# Mutating a nanobody against an Acidithiobacillus L,D-transpeptidase domain protein

The target is an L,D-TPase catalytic domain-containing protein from Acidithiobacillus.

Target sequence: MLFGALDFLATNSGKWILHSLTNTGVPGANTPNGTWAVYARFPSTRMTGCFPHGECYNDPDVRFVNYFWDGRAVHYFPRLAYGFRQSNGCVELPLKAAQRAYGMIHIGTPVTVMP

Starting nanobody, numbered sequentially along the chain: QVQLQESGGGLVQAGGSLRLSCAASGRTSSILEIGWFRQAPGKEREFVATITWSSGSTYYTDSVKGRFTISRDNAKNTVYLQMNSLKPDDTAVYYCAAYPSLKYQKNPLVDEIYWGQGTQVTVSS

This is the structural model for those sequences.
Amino acid sequence: MLFGALDFLATNSGKWILHSLTNTGVPGANTPNGTWAVYARFPSTRMTGCFPHGECYNDPDVRFVNYFWDGRAVHYFPRLAYGFRQSNGCVELPLKAAQRAYGMIHIGTPVTVMP
Amino acid sequence: QVQLQESGGGLVQAGGSLRLSCAASGRTSSILEIGWFRQAPGKEREFVATITWSSGSTYYTDSVKGRFTISRDNAKNTVYLQMNSLKPDDTAVYYCAAYPSLKYQKNPLVDEIYWGQGTQVTVSS
């Protein structure tokens, strides 16, 4: 389970089992509020896109990826700090949290994004 | 593969200003993000500010918002931290840090943060 706030929380039967700071989408590329089922998972994948202001990226080898809505995923991305609206819509986790989350998540796992 | 050299630290009276510089060299085209951390005696290293290349955005820890400004000179591969309205609580060793792009990381199971040597900032009352 995931909140659209700047904290990532994983639960099992209502018990919190993982907590981490996270980054979510910038204004104009919001991480969508709601509950979504994970539909694709990759240990590693290439991610491409463009931010609302026009800067574009092509990041090979993005790891521990769980897509949940329209190209948005919970995944590892290296940042010096977390807890900000900094991504192009994805939920970015630090390495160890992303690795643990990948081990917990399966196809169909609900991801809930809250304001 | 990326070397960071901080400069600009020193002694300043409370309310004063300092500008720190972080000069990057080596494989600087691989950098995704450069930022600043600080460590006061007996405390853990804490995040201060960062600037990202992909969005051009800046982010600050709450205690420095409105007082510190991070900026970048692309031509010089240098990141600056302008520190205004300094307080004794800002006394620390300030470290520059850089995160490389994923394609230049050699071990996918370890975060590869490059650190500078640090520069001392002392704010007297």

All structures and binding outcomes here are computed predictions, not measurements.

## Step 1: valine in place of Tyr99, arginine in place of Gln105

In the binder's CDR3, Tyr99 rests against the target's Pro78, Arg79 and Leu80, while Gln105 grazes Tyr76 and Pro78. The mutations yield a binder predicted to grip more firmly than the starting design, and both are kept.

Val99 still meets Pro78 and Leu80, and the longer Arg105 hydrogen-bonds to Tyr76. The binder's Glu33 also gains a hydrogen bond to the target's Gln86. These bonds may explain the gain.

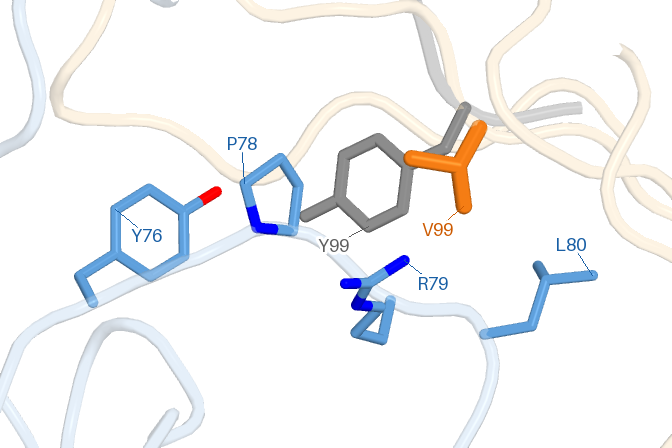
Valine in place of Tyr99 near Tyr76, Pro78, Arg79 and Leu80, with the old side chain gray, the new one orange and target residues blue. Dashes in these pictures mark polar contacts in a single prediction; the text counts only contacts that most of the models share.

## Step 2: leucine in place of Glu33, asparagine in place of Ser55, leucine in place of Ala98

Glu33, in CDR1, lies against the target's Arg79 and Leu80 and hydrogen-bonds to Gln86 and the Leu80 backbone. Ser55 brushes His53 and Glu55 of the target, and Ala98 brushes Leu80. This is likely a far poorer binder than the best design so far.

No reliable pose emerges. Leucine cannot make glutamate's hydrogen bonds, which is one plausible cause.

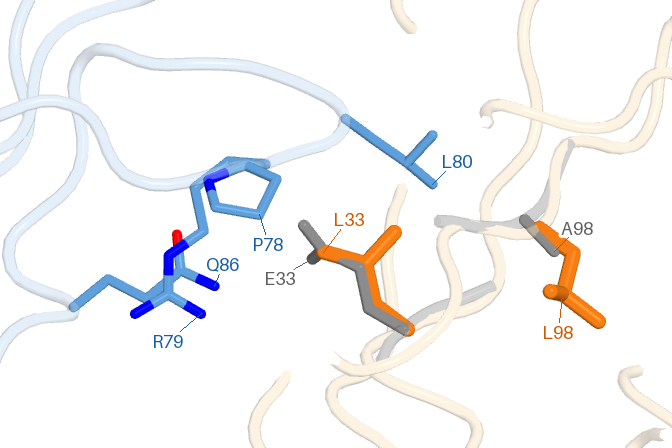
Leucines in place of Glu33 and Ala98, overlaid on the earlier pose near target Pro78, Arg79, Leu80 and Gln86.

## Step 3: isoleucine in place of Glu33, valine in place of Arg105

Both original residues hydrogen-bond to the target, Glu33 to Leu80 and Gln86, and Arg105 to Tyr76. Bearing these mutations, the binder is predicted to bind less strongly.

Ile33 retains only packing against Leu80, and Val105 makes no lasting contact. Losing the polar links probably accounts for the decline.

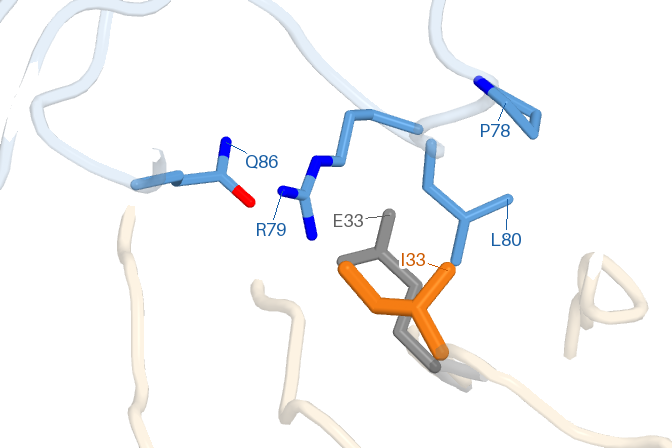
Isoleucine in place of Glu33, with target Pro78, Arg79, Leu80 and Gln86.

## Step 4: phenylalanine in place of Leu32, methionine in place of Asp111

Leu32, in CDR1, touches the target's Phe77. Asp111, in CDR3, hydrogen-bonds to Tyr76 and contacts Leu95. Predicted affinity is similar to that of the best design so far, which stays unchanged.

Phe32 reaches both Phe77 and Arg79, and Met111 settles against Pro78. The binder's Glu33 loses its Arg79 and Gln86 contacts. New packing may offset the lost hydrogen bonds.

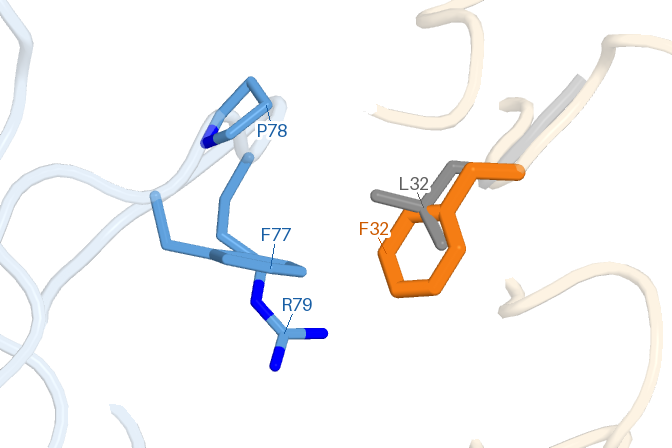
Phenylalanine in place of Leu32, with target Phe77, Pro78 and Arg79.

## Step 5: valine in place of Tyr59, glutamate in place of Leu109

Tyr59, in CDR2, leans on the target's Phe84 and Gln86, and Leu109, in CDR3, on Phe64. The pair seems inconsequential for predicted binding and is not kept.

Val59 keeps both contacts without a ring. Glu109 trades Phe64 for a salt bridge with neighboring Arg63, apparently an even exchange.

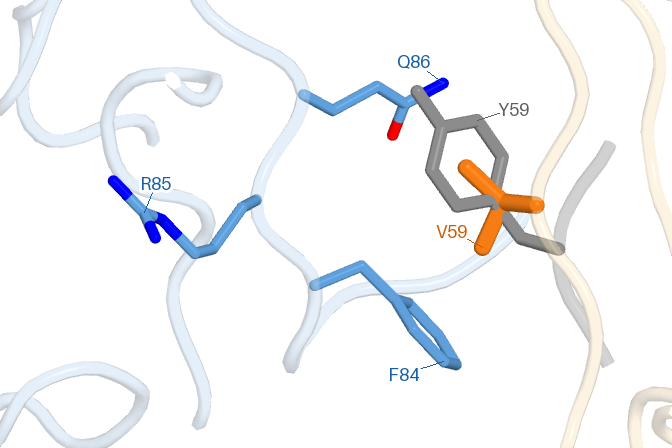
Valine in place of Tyr59, with target Phe84, Arg85 and Gln86.

## Step 6: arginine in place of Tyr59, glycine in place of Ala98, aspartate in place of Pro108

Tyr59 contacts the target's Phe84 and Gln86, Ala98 skims Leu80, and Pro108 sits against Asp61 and Arg63. The mutations yield a binder expected to grip less firmly.

Arg59 keeps Phe84 and bonds to the Arg85 backbone but leaves Gln86. Gly98 still skims Leu80, and Asp108 only grazes Arg63. Removing proline may loosen CDR3, and aspartate could be repelled by Asp61.

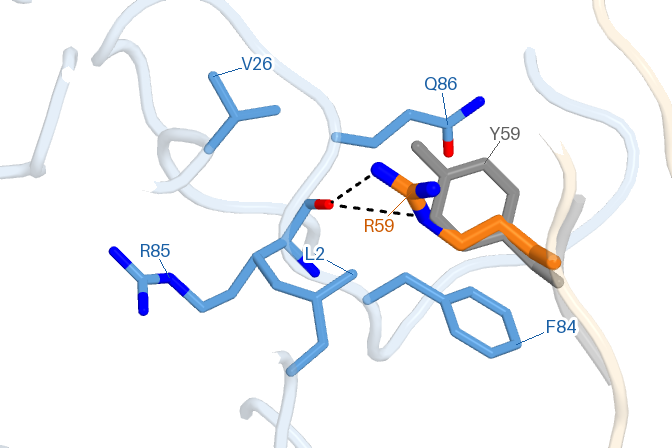
Arginine in place of Tyr59, with target Val26, Phe84, Arg85 and Gln86.

## Step 7: threonine in place of Leu32, tryptophan in place of Ser54

Leu32 meets the target's Phe77, and Ser54, in CDR2, hydrogen-bonds to its Glu55. This variant is likely on par with the best design so far and is set aside.

Thr32 has no stable contact and Trp54 hardly reaches Glu55, suggesting that neither original interaction is essential.

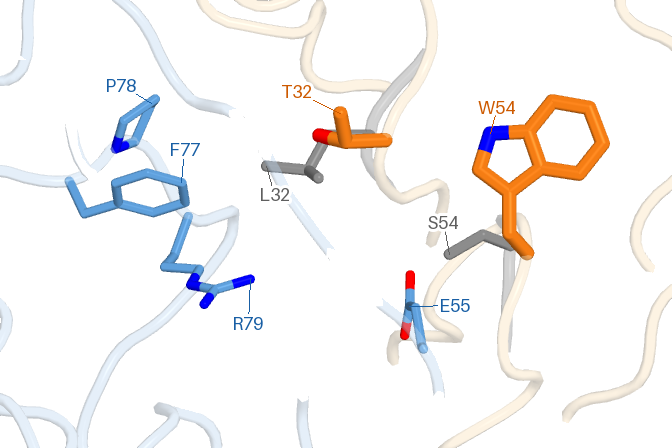
Threonine in place of Leu32 and tryptophan in place of Ser54, with target Glu55, Phe77, Pro78 and Arg79.

## Step 8: tryptophan in place of Glu33, asparagine in place of Tyr59, phenylalanine in place of Leu109

On the target, Glu33 engages Arg79, Leu80 and Gln86, Tyr59 covers Phe84 and Gln86, and Leu109 meets Phe64. With these mutations, the binder is predicted to bind much less strongly.

The model finds no dependable placement. A bulky indole may fit badly where a carboxylate accepted hydrogen bonds, though the other mutations could contribute.

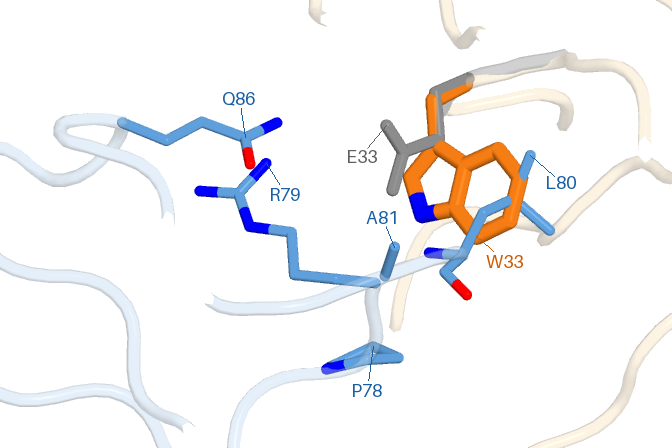
Tryptophan in place of Glu33, overlaid on the earlier pose near target Pro78 to Ala81 and Gln86.

## Step 9: tryptophan in place of Glu33, glutamine in place of Leu109

Tyr59 stays this time, while Glu33's bonds and Leu109's contact with target Phe64 are again in play. Computed affinity is far lower than for the best design so far.

Again no pose is convincing. Position 109 accepted glutamate in step 5, so Trp33 is the likelier cause.

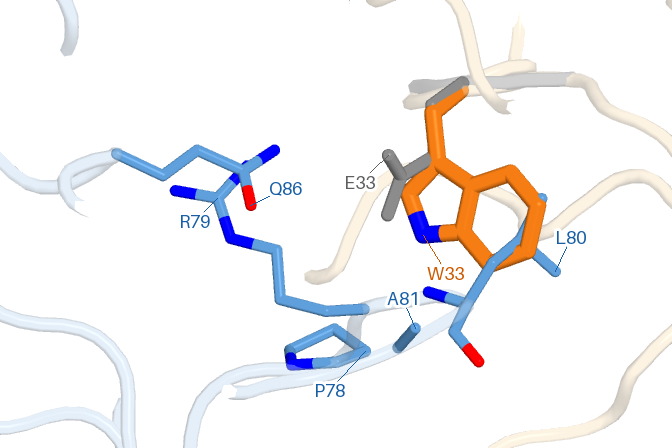
Tryptophan in place of Glu33, superimposed on the earlier pose beside target Pro78 to Ala81 and Gln86.

## Step 10: threonine in place of Ile34, threonine in place of Ser55, glycine in place of Tyr59

Ile34, in CDR1, grazes the target's Leu80. In CDR2, Ser55 grazes His53 and Glu55, and Tyr59 rests on Phe84 and Gln86. The combination appears favorable to predicted binding and becomes the best design so far.

Thr55 now nestles against the target's Phe51 and Glu55, while Thr34 and Gly59 make only glancing contact. The binder's Thr52 and Ser57 engage Gln86, although Glu33 loses its bond there and Ser54 its bond to Glu55. Removing the ring may let CDR2 settle closer, but no mutation is tested alone.

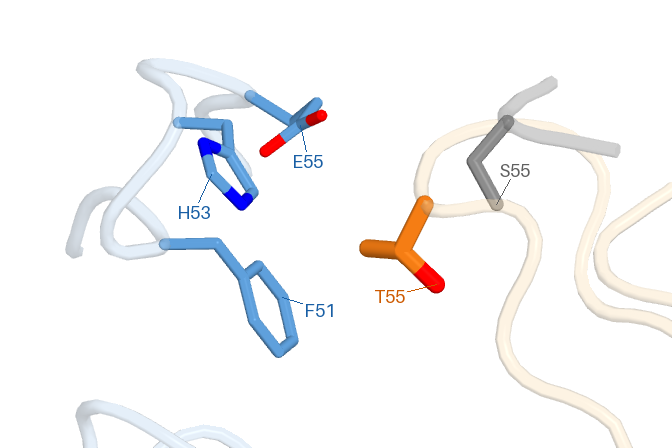
Threonine in place of Ser55, with target Phe51, His53 and Glu55.

## Step 11: glutamate in place of Lys103, threonine in place of Val110

In CDR3, Lys103 lightly touches the target's Asn58 and Pro60, and Val110 its Leu95. The resulting binder is modelled to grip just as firmly, and neither mutation is kept.

Glu103 lies against Pro60, and Thr110 brushes Tyr76 and Leu95. Both positions seem peripheral, with even a charge reversal tolerated.

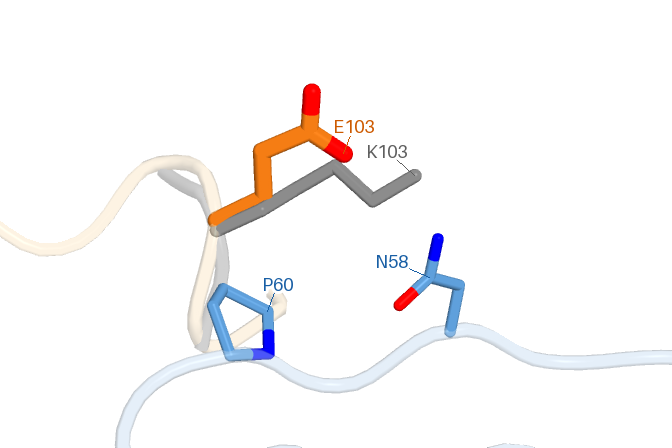
Glutamate in place of Lys103, with target Asn58 and Pro60.

## Step 12: asparagine in place of Glu33, tyrosine in place of Gly59, tyrosine in place of Leu109

Glu33 now forms a salt bridge with the target's Arg79 alongside its Leu80 backbone bond. Gly59 skims Phe84, and Leu109 contacts Arg63 and Phe64. This is likely a poorer binder than the best design so far.

Asn33 only packs against Leu80, so polarity alone seems insufficient. Tyr109 hydrogen-bonds to Arg63. Tyr59 regains its old contacts, but the binder's Thr52 and Ser57 lose Gln86 and Thr55 loses Phe51, consistent with the ring holding CDR2 away.

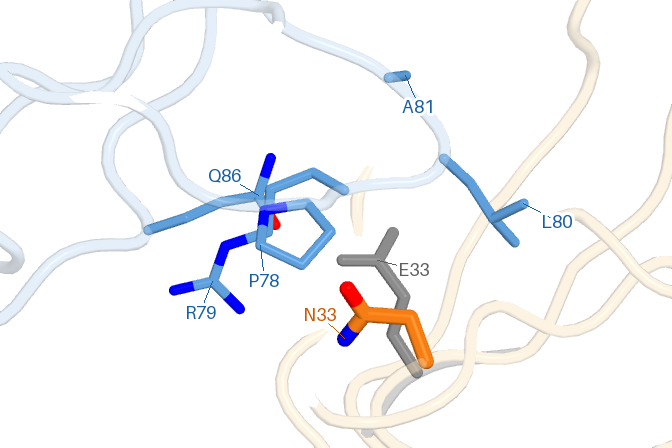
Asparagine in place of Glu33, with target Pro78 to Ala81 and Gln86.

## Step 13: methionine in place of Thr34, leucine in place of Arg105, phenylalanine in place of Leu109

Thr34 grazes the target's Leu80, Arg105 bonds to Tyr76 and lies along Pro78, and Leu109 meets Arg63 and Phe64. Carrying these mutations, the binder is expected to bind far less strongly.

Met34 remains marginal, Leu105 scarcely reaches Tyr76, and Phe109 keeps only Phe64. The binder's Glu33 also loses its salt bridge. As in step 3, a nonpolar residue at 105 gives up a hydrogen bond, probably part of the cost.

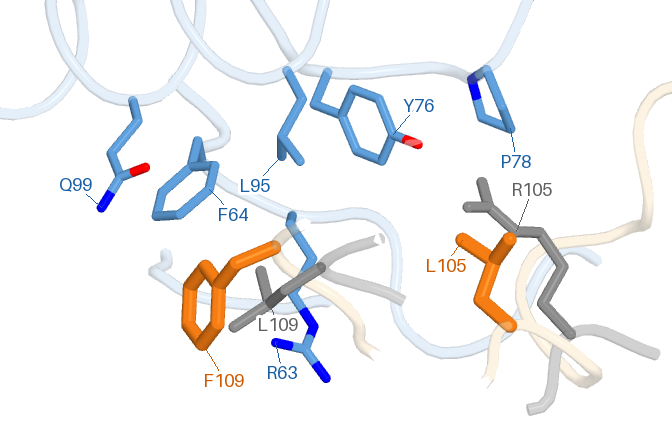
Phenylalanine in place of Leu109 and leucine in place of Arg105, with target Arg63, Phe64, Tyr76, Pro78 and Leu95.

## Step 14: isoleucine in place of Leu102, glutamine in place of Pro108

In CDR3, Leu102 fills a hydrophobic patch formed by the target's Val62, Phe77 and Pro78, and Pro108 touches Asp61. Predicted affinity is lower than for the best design so far.

Ile102 exchanges Pro78 for Asp59, a poorer partner for a hydrocarbon. Gln108 keeps Asp61 but lacks proline's rigidity. Either could be responsible.

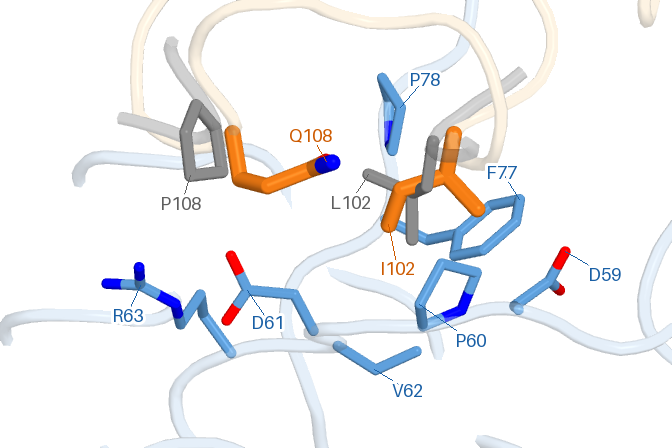
Isoleucine in place of Leu102 and glutamine in place of Pro108, with target Asp59 to Arg63, Phe77 and Pro78.

## Step 15: valine in place of Thr34, alanine in place of Gly35

Both binder residues sit at the fringe of the target's Leu80. The pair seems to make little difference to predicted binding and is not carried forward.

Val34 stays at the fringe, while the binder's Ala35 and Ala97 press against Leu80. Glu33 loses its salt bridge and Val99 leaves the target's Pro78 and Arg79, perhaps cancelling the added packing.

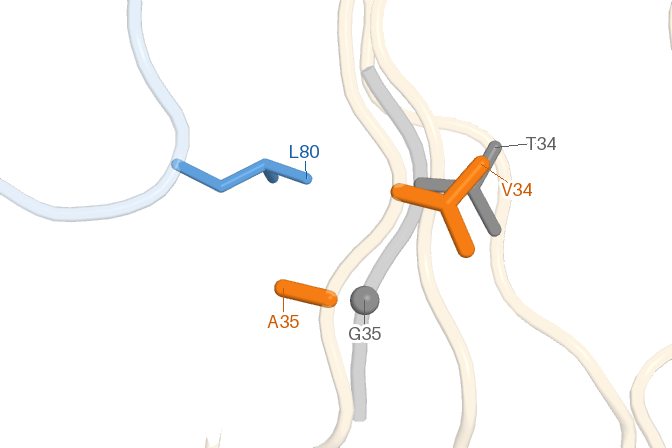
Alanine in place of Gly35 and valine in place of Thr34, with target Leu80.

## Step 16: valine in place of Thr34, aspartate in place of Thr52

Thr34 brushes the target's Leu80, and Thr52, in CDR2, hydrogen-bonds to Gln86. The mutations yield a binder predicted to grip more firmly, and both are kept.

Asp52 joins Glu33 in forming a salt bridge with the target's Arg79, while the binder's Glu33 and Ser57 gain hydrogen bonds to Gln86. Val34 still hardly touches Leu80, so the new charge pair is the likelier explanation, though it is not tested alone.

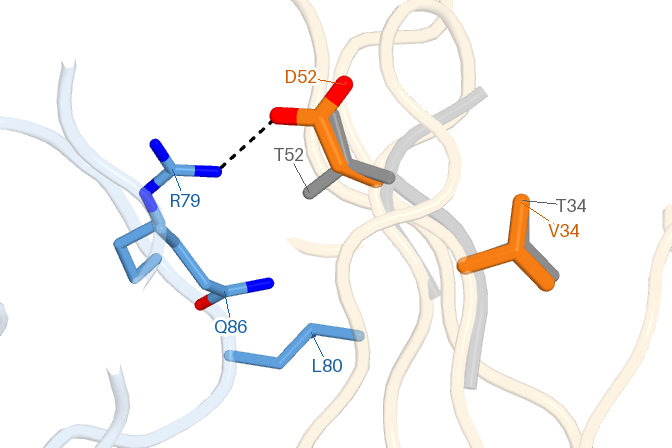
Aspartate in place of Thr52 and valine in place of Thr34, with target Arg79, Leu80 and Gln86.

## The final design

The best design overall comes from step 16 and differs from the start at Val34, Asp52, Thr55, Gly59, Val99 and Arg105. It is predicted to bind far better than the starting nanobody, with moderate confidence in the modelled interface.

Final sequence: QVQLQESGGGLVQAGGSLRLSCAASGRTSSILEVGWFRQAPGKEREFVATIDWSTGSTGYTDSVKGRFTISRDNAKNTVYLQMNSLKPDDTAVYYCAAVPSLKYRKNPLVDEIYWGQGTQVTVSS

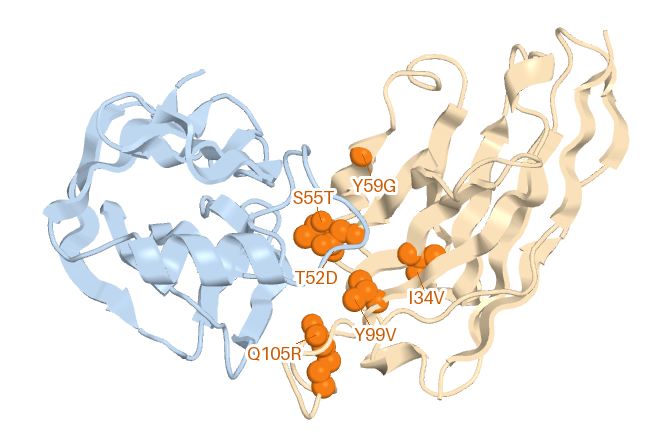
The final complex, with the target pale blue, the binder pale orange and side chains that differ from the start as orange spheres.

## What this target wants from a binder

The predictions favor acidic side chains at binder positions 33 and 52, facing the target's Arg79. Glu33 also bonds to Gln86 and the Leu80 backbone. Hydrophobic residues surround the target's Leu80 (binder Phe37, Ala97, Val99 and Ile113), while framework Phe47 covers its Ala81 and Phe84.

In CDR2, the favored combination is threonine at 55 against the target's Phe51 and Glu55, with glycine at 59, which may let Ser57 reach Gln86. In CDR3, it is leucine at 102 on the Val62, Phe77 and Pro78 patch, arginine at 105 bonding to Tyr76, and proline at 108. Binder positions 32, 54, 103, 110 and 111 appear more forgiving.

The predictions argue against replacing Glu33 with an uncharged residue, putting a nonpolar residue at 105 or removing Pro108, and less clearly against an aromatic ring at 109. Every such variant fares worse, although each carries other mutations too.